Target, riboflavin kinase from Thermoprotei: MMLRVEATVVSGIGDGRKYVSLPVYTDILSRILGSKPYYGTLNVVLSSLSVDELMSICTPGIVNDIVLGDVSYGGFYYWYSKILERRNGISEDVIVVRPFRSKNPKNVVEVISDKCLREYLGLVDGDVITIEFKC

Starting design, a minibinder of 76 residues: DDGLTEEERKARFLRLKEEAYQFILKQIAESSASEADKAKLRRQAARSFGKLTPPHSEFQIDVAVRFFLHKIKKLE

Folding the sequences together gives this model.
Amino acid sequence: MMLRVEATVVSGIGDGRKYVSLPVYTDILSRILGSKPYYGTLNVVLSSLSVDELMSICTPGIVNDIVLGDVSYGGFYYWYSKILERRNGISEDVIVVRPFRSKNPKNVVEVISDKCLREYLGLVDGDVITIEFKC
Amino acid sequence: DDGLTEEERKARFLRLKEEAYQFILKQIAESSASEADKAKLRRQAARSFGKLTPPHSEFQIDVAVRFFLHKIKKLE
């Protein structure tokens, strides 16, 4: 089943580059994505639903918290997805994540790709994209 | 679908985790790290593998193994 949601590109609160570049997260995300992630995330606001509503409709994958050494690495929910960019007709496979401990608003998710999505798709804050979630 | 029941899948997880933990203990023991570093690594490994339970995916066992192999190498 596929779920399509419009989303608006925003600048997030967190530092997606720092997060994705930590070796533990790079390793985990590489296994899920199937390629080395670009060190950064695209933050988007879902136009019609919260993350809780998304999870009720489209069951996420789960990466649980993991303790390695003396450090606890927070887990996250994830969805295999596509960005459908209508202005240029490009479809790009991505993973959408919502960290368990995210400080972003409840309708914000982060998009991870092996490409810099802003550069690859020509996106700026305020642009609207369609995300197709694989449920 | 791997043809396993939920109980069989949990049992496999716990077996793989125990094998990984014992493997890491052996690597710590065989390393040239100081005795103080080995003691710290053993405590960290016991905690890390002890908290890996069936809700975790099996690949997270591999993540823990790679972390400790890297950490052992850095202390040699």
């Amino acid at each position: 089943m596929m779920l399509r949601v419009e989303a608006t590109v925003v600048s997030g609160i967190g530092d997606g580059r720092k997060y994705v570049s930590l070796p533990v997260y790079t390793d985990i995300l590489s296994r899920i994505l199937g390629s080395k992630p670009y060190y950064g995330t695209l933050n988007v606001v879902l136009s019609s639903l919260s993350v809780d509503e998304l999870m009720s409709i489209c069951t996420p994958g789960i990466v649980n918290d993991i303790v390695l050494g003396d450090v606890s690495y927070g887990g996250f929910y994830y969805w295999y997805s596509k960005i459908l960019e209508r202005r240029n007709g490009i479809s790009e496979d991505v993973i959408v994540v919502r960290p368990f401990r995210s400080k972003n608003p409840k309708n914000v998710v982060e998009v991870i790709s092996d490409k810099c999505l802003r550069e690859y798709l020509g996106l700026v804050d305020g642009d609207v994209i369609t995300i197709e979630f694989k449920c | 679908d791997d043809g396993l029941t939920e109980e069989e899948r949990k049992a496999r997880f716990l077996r793989l985790k125990e094998e990984a933990y014992q493997f890491i203990l052996k690597q710590i023991a065989e390393s040239s790290a100081s005795e103080a570093d080995k003691a710290k690594l053993r405590r960290q490994a016991a905690r890390s593998f002890g908290k890996l339970t069936p809700p975790h995916s099996e690949f997270q066992i591999d993540v823990a193994v790679r972390f400790f192999l890297h950490k052992i190498k850095k202390l040699e």

The site on the target spans a helical stretch from P23 to I32 and a run of strands and loops from I62 to Y78. It mixes nonpolar side chains, such as I28, I66 and L68, with the charged D27, R31 and D70. The binder faces it with helix 2, helix 3 and the loop between them. All structures and binding outcomes here come from computation, not from measurement.

## Round 1: F68→I

Had the binder carried F68→I, would it hold the target more firmly?

Prediction: No, far less firmly. In helix 3 of the binder, F68 only grazes target G69, yet with isoleucine no reliable bound arrangement emerges. So slight a contact does not explain the loss; the ring may instead support the binder's own fold.

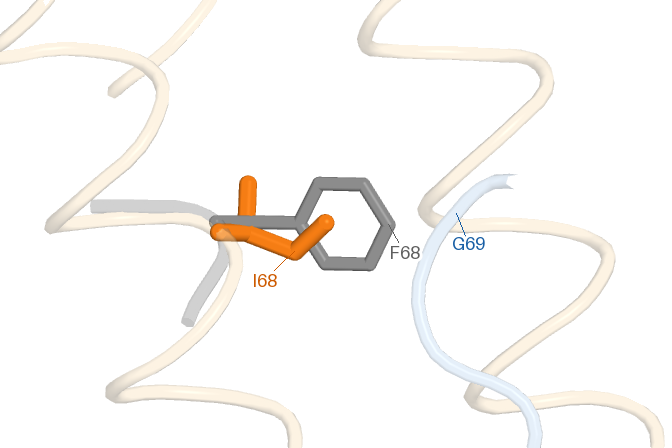
F68→I near target G69, with the old side chain in gray, the new one in orange and the target in blue. These views use one predicted model apiece and draw its polar contacts as dashes; the text goes by what most predictions agree on, which may be fewer bonds.

## Round 2: F67→V

Should we expect F67→V to boost binding?

Prediction: No, expect a steep decline. Binder F67, in helix 3, rests against target L68 and G69, whereas the valine variant cannot be placed with confidence. Valine is probably too short to cover that surface.

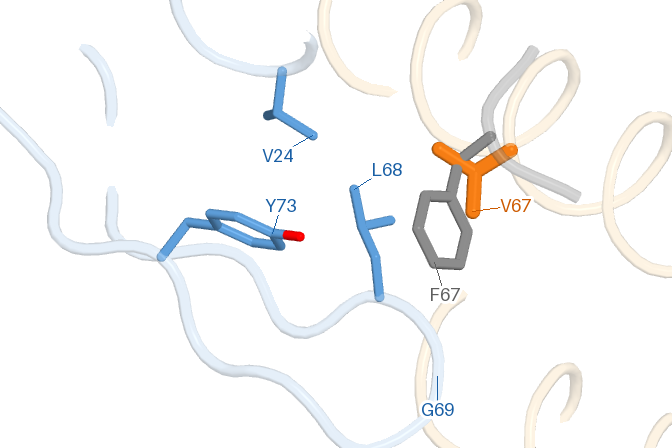
F67→V with target V24, L68, G69 and Y73.

## Round 3: R66→Y

Would R66→Y strengthen the binder's grip?

Prediction: No, the modelled grip is much weaker. Binder R66, in helix 3, forms a salt bridge with target D27 while lying near the like charge of target R31. Tyrosine leaves the binding position uncertain, which suggests that losing the bridge outweighs any relief from repulsion.

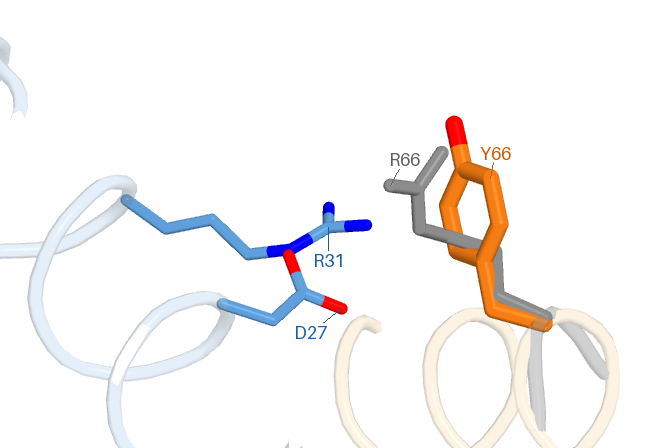
R66→Y, laid onto the earlier design's pose, with target D27 and R31.

## Round 4: K40→L

Does K40→L push affinity up or down?

Prediction: Neither direction, it seems. Binder K40, in helix 2, just brushes target D70, and leucine makes no lasting contact, so this position appears peripheral. The starting design remains the best design so far.

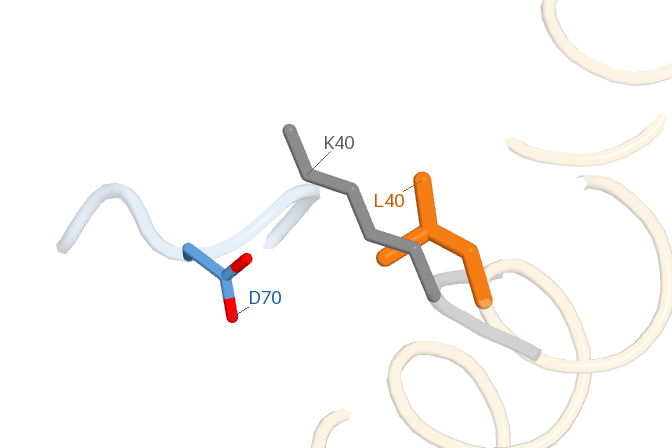
K40→L with target D70.

## Round 5: V63→N

Is V63→N in the binder likely to improve, impair or maintain binding?

Prediction: Likely to impair it severely. This helix 3 valine sits against target I28, and asparagine yields no dependable complex. A polar amide probably pays to shed its water beside a side chain that offers no hydrogen bond in return.

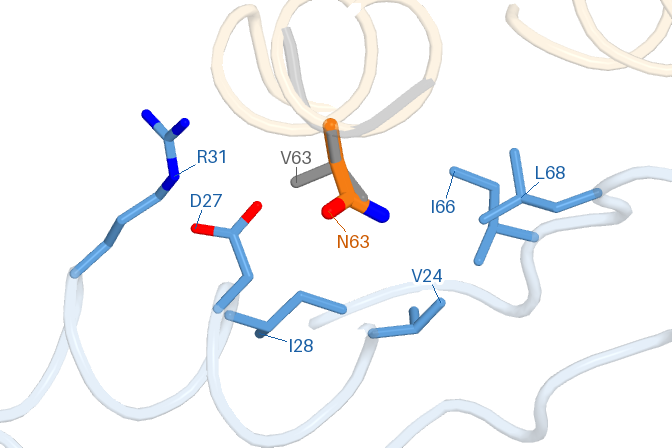
Binder V63→N, overlaid on the earlier pose, with target V24, D27, I28, R31, I66 and L68.

## Round 6: F67→L

With F67→L, would the binder hold on more firmly?

Prediction: No, much less firmly. The packing of binder F67 against target L68 and G69 again gives way to an uncertain placement. Leucine is longer than valine and also nonpolar, so the spot seems to need the size or flat face of the ring.

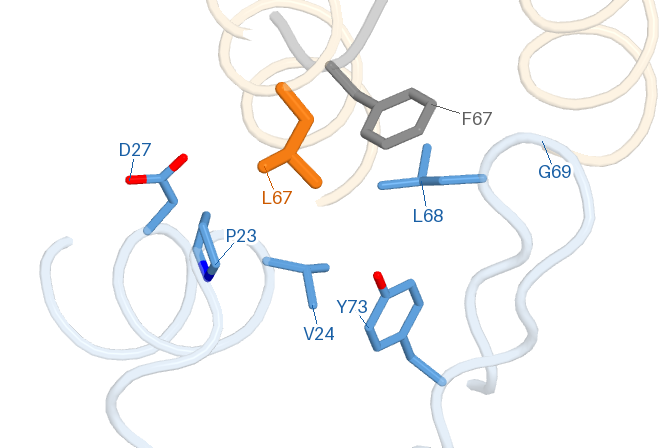
F67→L with target P23, V24, D27, L68, G69 and Y73.

## Round 7: F59→W

Should we expect a boost from F59→W?

Prediction: No, expect little change. Binder F59, in helix 3, lies against target I28 and R31. Tryptophan keeps both and also reaches target V63, but the extra surface apparently adds little, and the mutation is not kept.

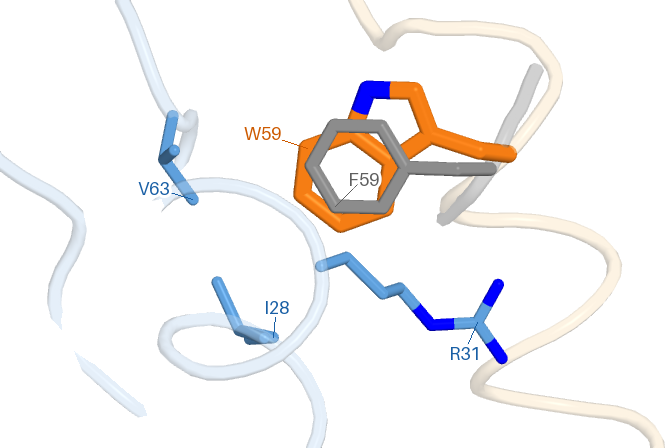
F59→W with target I28, R31 and V63.

## Round 8: H56→F

Would H56→F tighten the binder's hold?

Prediction: No, computed binding stays roughly where it was. In the binder's loop, H56 leans on target N64 and hydrogen-bonds to the backbone of target D65. Phenylalanine packs against both, perhaps making up for the lost bond. H56 stays.

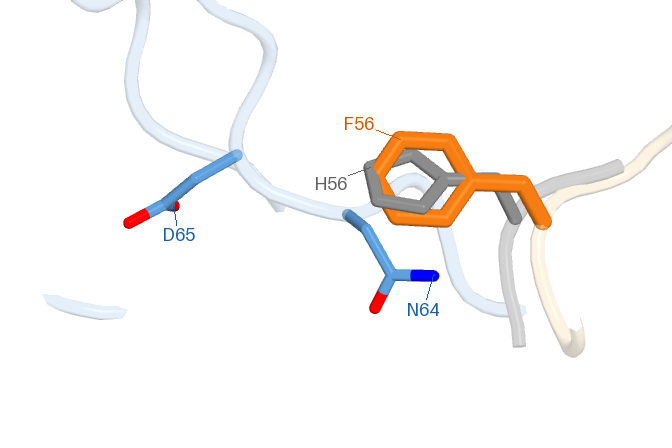
H56→F with target N64 and D65.

## Round 9: A64→K

Which way does A64→K move affinity?

Prediction: Down, by a long way. Binder A64, in helix 3, makes only glancing contact with target L68, and the lysine variant finds no convincing fit. There may be no room for a long, charged side chain beside this nonpolar strand.

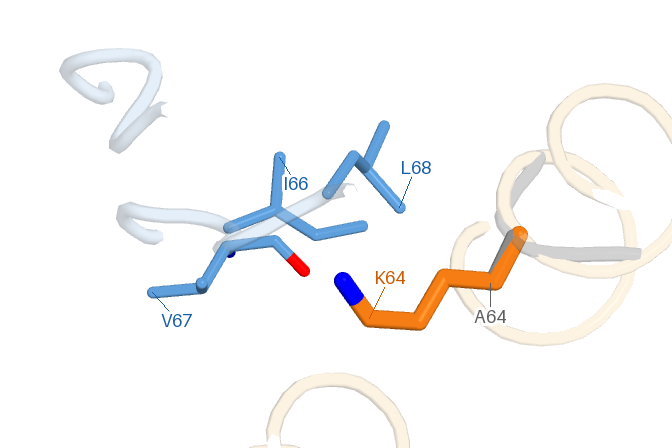
A64→K, overlaid on the earlier pose, with target I66, V67 and L68.

## Round 10: V63→R

Does V63→R in the binder improve, impair or maintain binding?

Prediction: It likely impairs it greatly. Valine's contact with target I28 is replaced by no trustworthy bound structure. Together with the asparagine result, this suggests a place for a compact, nonpolar residue, even with acidic target D27 nearby.

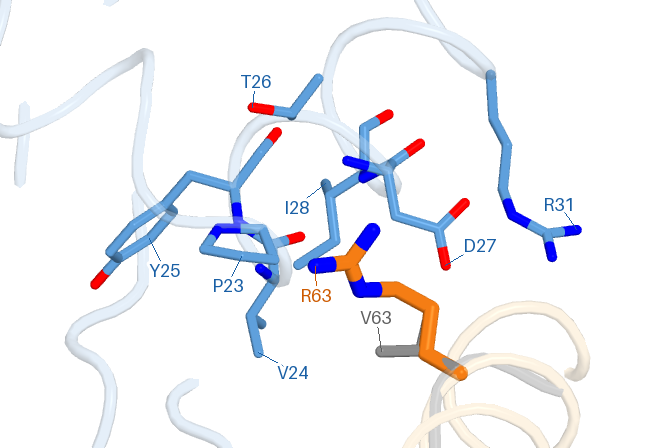
Binder V63→R, overlaid on the earlier pose, with target P23 through I28 and R31.

## Round 11: S48→T

Had the binder carried S48→T, would its hold be firmer?

Prediction: No, about as firm as before. In binder helix 2, both residues hydrogen-bond to the backbone of target V67, and the shared hydroxyl may explain the tie. Packing shifts from target L68 to V67, and binder F59 picks up target V63. The mutation is not carried forward.

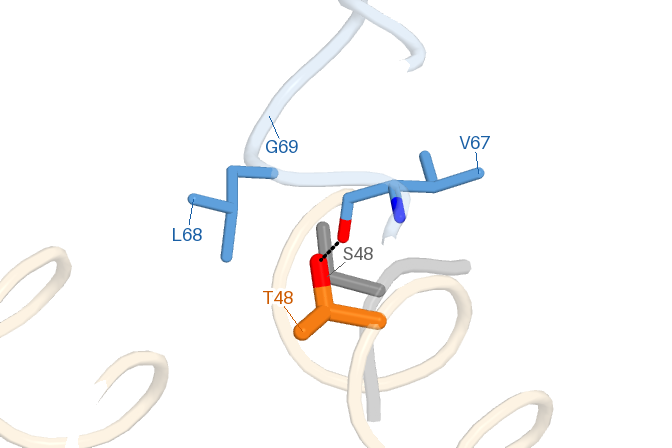
S48→T with target V67, L68 and G69.

## Round 12: Q60→G

Is Q60→G likely to boost binding?

Prediction: No, expect a decline. Binder Q60, in helix 3, hydrogen-bonds to the backbone of target N64, while glycine hardly reaches target I66. Binder L52 and F59 also lose their contacts with target I66 and I28, respectively. Removing the side chain probably leaves a gap and loosens the helix. The starting design is still the best design so far.

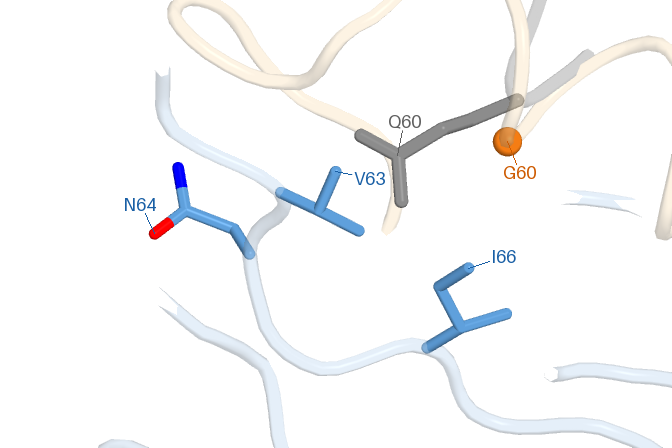
Q60→G with target V63, N64 and I66.

## Round 13: Q60→M

Would Q60→M strengthen the grip on the target?

Prediction: Yes, it greatly strengthens modelled binding. Methionine gives up glutamine's hydrogen bond to the target N64 backbone and nestles against target I28, V63 and I66. Its flexible, nonpolar chain seems to suit this patch between helix and strands much better than an amide does. The variant becomes the best design so far.

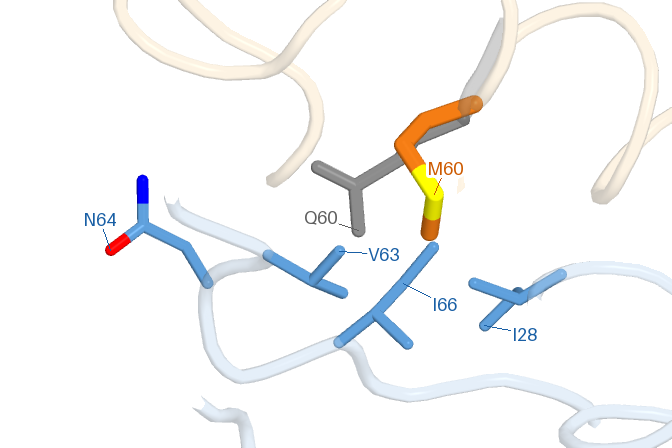
Q60→M with target I28, V63, N64 and I66.

## Round 14: S57→H

With M60 in place, does S57→H push affinity up or down?

Prediction: Up. In the binder's loop, S57 scarcely meets target I62. Histidine hydrogen-bonds to that residue's backbone and to target Y78, so its longer reach and ring nitrogens plausibly anchor the loop. S57→H joins Q60→M in the best design so far.

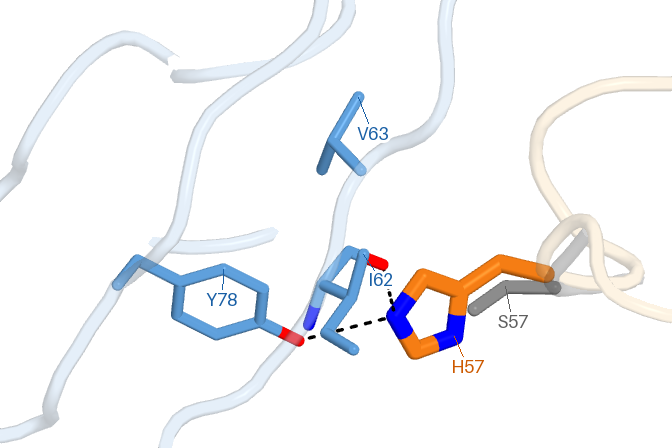
S57→H with target I62, V63 and Y78.

## Round 15: H70→R

Would adding H70→R improve, impair or maintain binding?

Prediction: Likely improve it. Binder H70, in helix 3, has no stable partner on the target. Arginine lies against target P23 and forms a salt bridge with target D27, a probable source of the gain. Binder V63 also trades contact with target R31 for target D27. The mutation is kept.

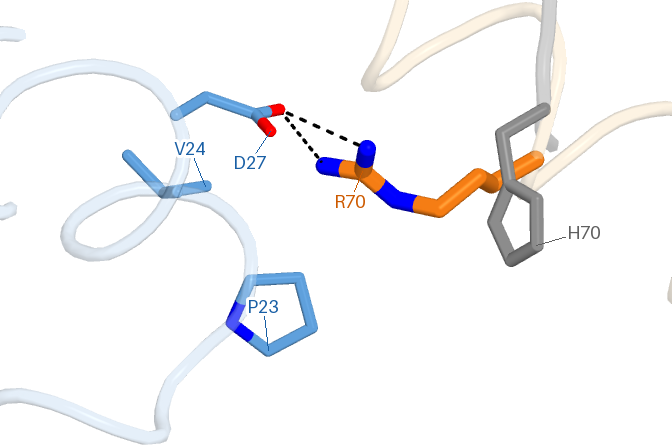
H70→R with target P23, V24 and D27.

## Round 16: F59→L

With F59→L, would the best design so far hold on more firmly?

Prediction: No, far less firmly. Binder F59 now covers target I28, R31 and I32, and leucine misses I32. Binder H57 also loses its hydrogen bonds to target I62 and Y78, and binder R43 its salt bridge to target D70. Since tryptophan is tolerated in the starting design, a broad ring here may help seat the whole interface. F59 stays.

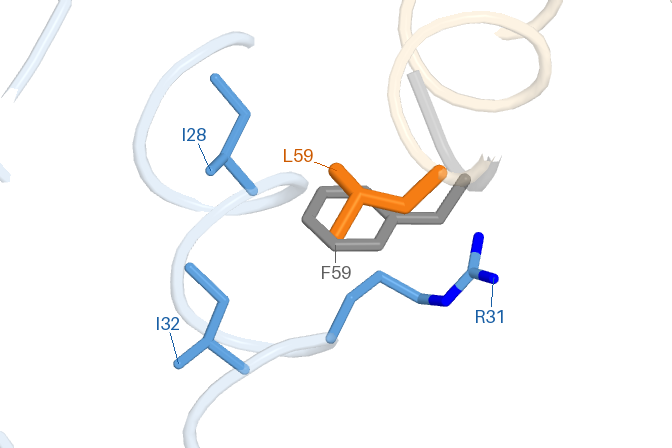
F59→L with target I28, R31 and I32.

## The final design and what the target favors

The best design overall carries Q60→M + S57→H + H70→R. It is predicted to bind far better than the start, and its interface is modelled with confidence.

Final sequence: DDGLTEEERKARFLRLKEEAYQFILKQIAESSASEADKAKLRRQAARSFGKLTPPHHEFMIDVAVRFFLRKIKKLE

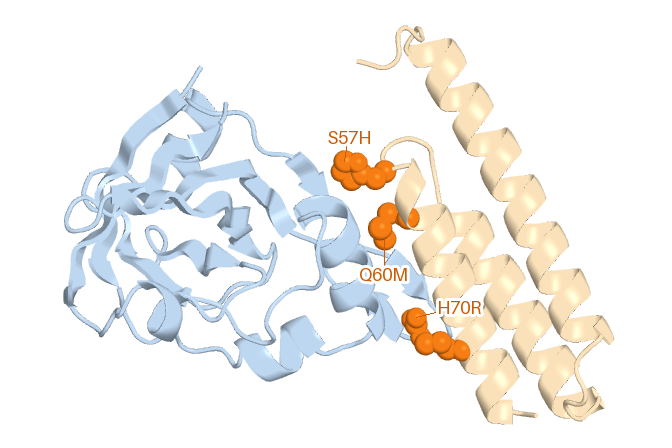
The whole final complex, with the target in pale blue, the binder in pale orange and the side chains that differ from the start as orange spheres.

The predictions favor a nonpolar face on binder helix 3: aromatic rings at 59 and 67, methionine at 60 and a compact valine at 63. Together these cover target V24, I28, I32, I66 and L68. They also favor keeping the binder's small A64 and its F68, although direct contacts say little about why.

Around that core, they favor polar side chains that reach a partner. Binder H57 bonds to target Y78 and the I62 backbone, and binder R70 pairs with target D27. Arginine is also preferred to tyrosine at binder position 66, though that comparison comes from the starting design and its salt bridge is absent from the final interface. Binder positions 40, 48 and 56 accept the substitutions tried, with no predicted gain.

The changes to avoid in the binder, by these predictions, are smaller aliphatic residues in place of the rings at 59, 67 and 68, polar or charged residues at 63, lysine at 64 and glycine at 60.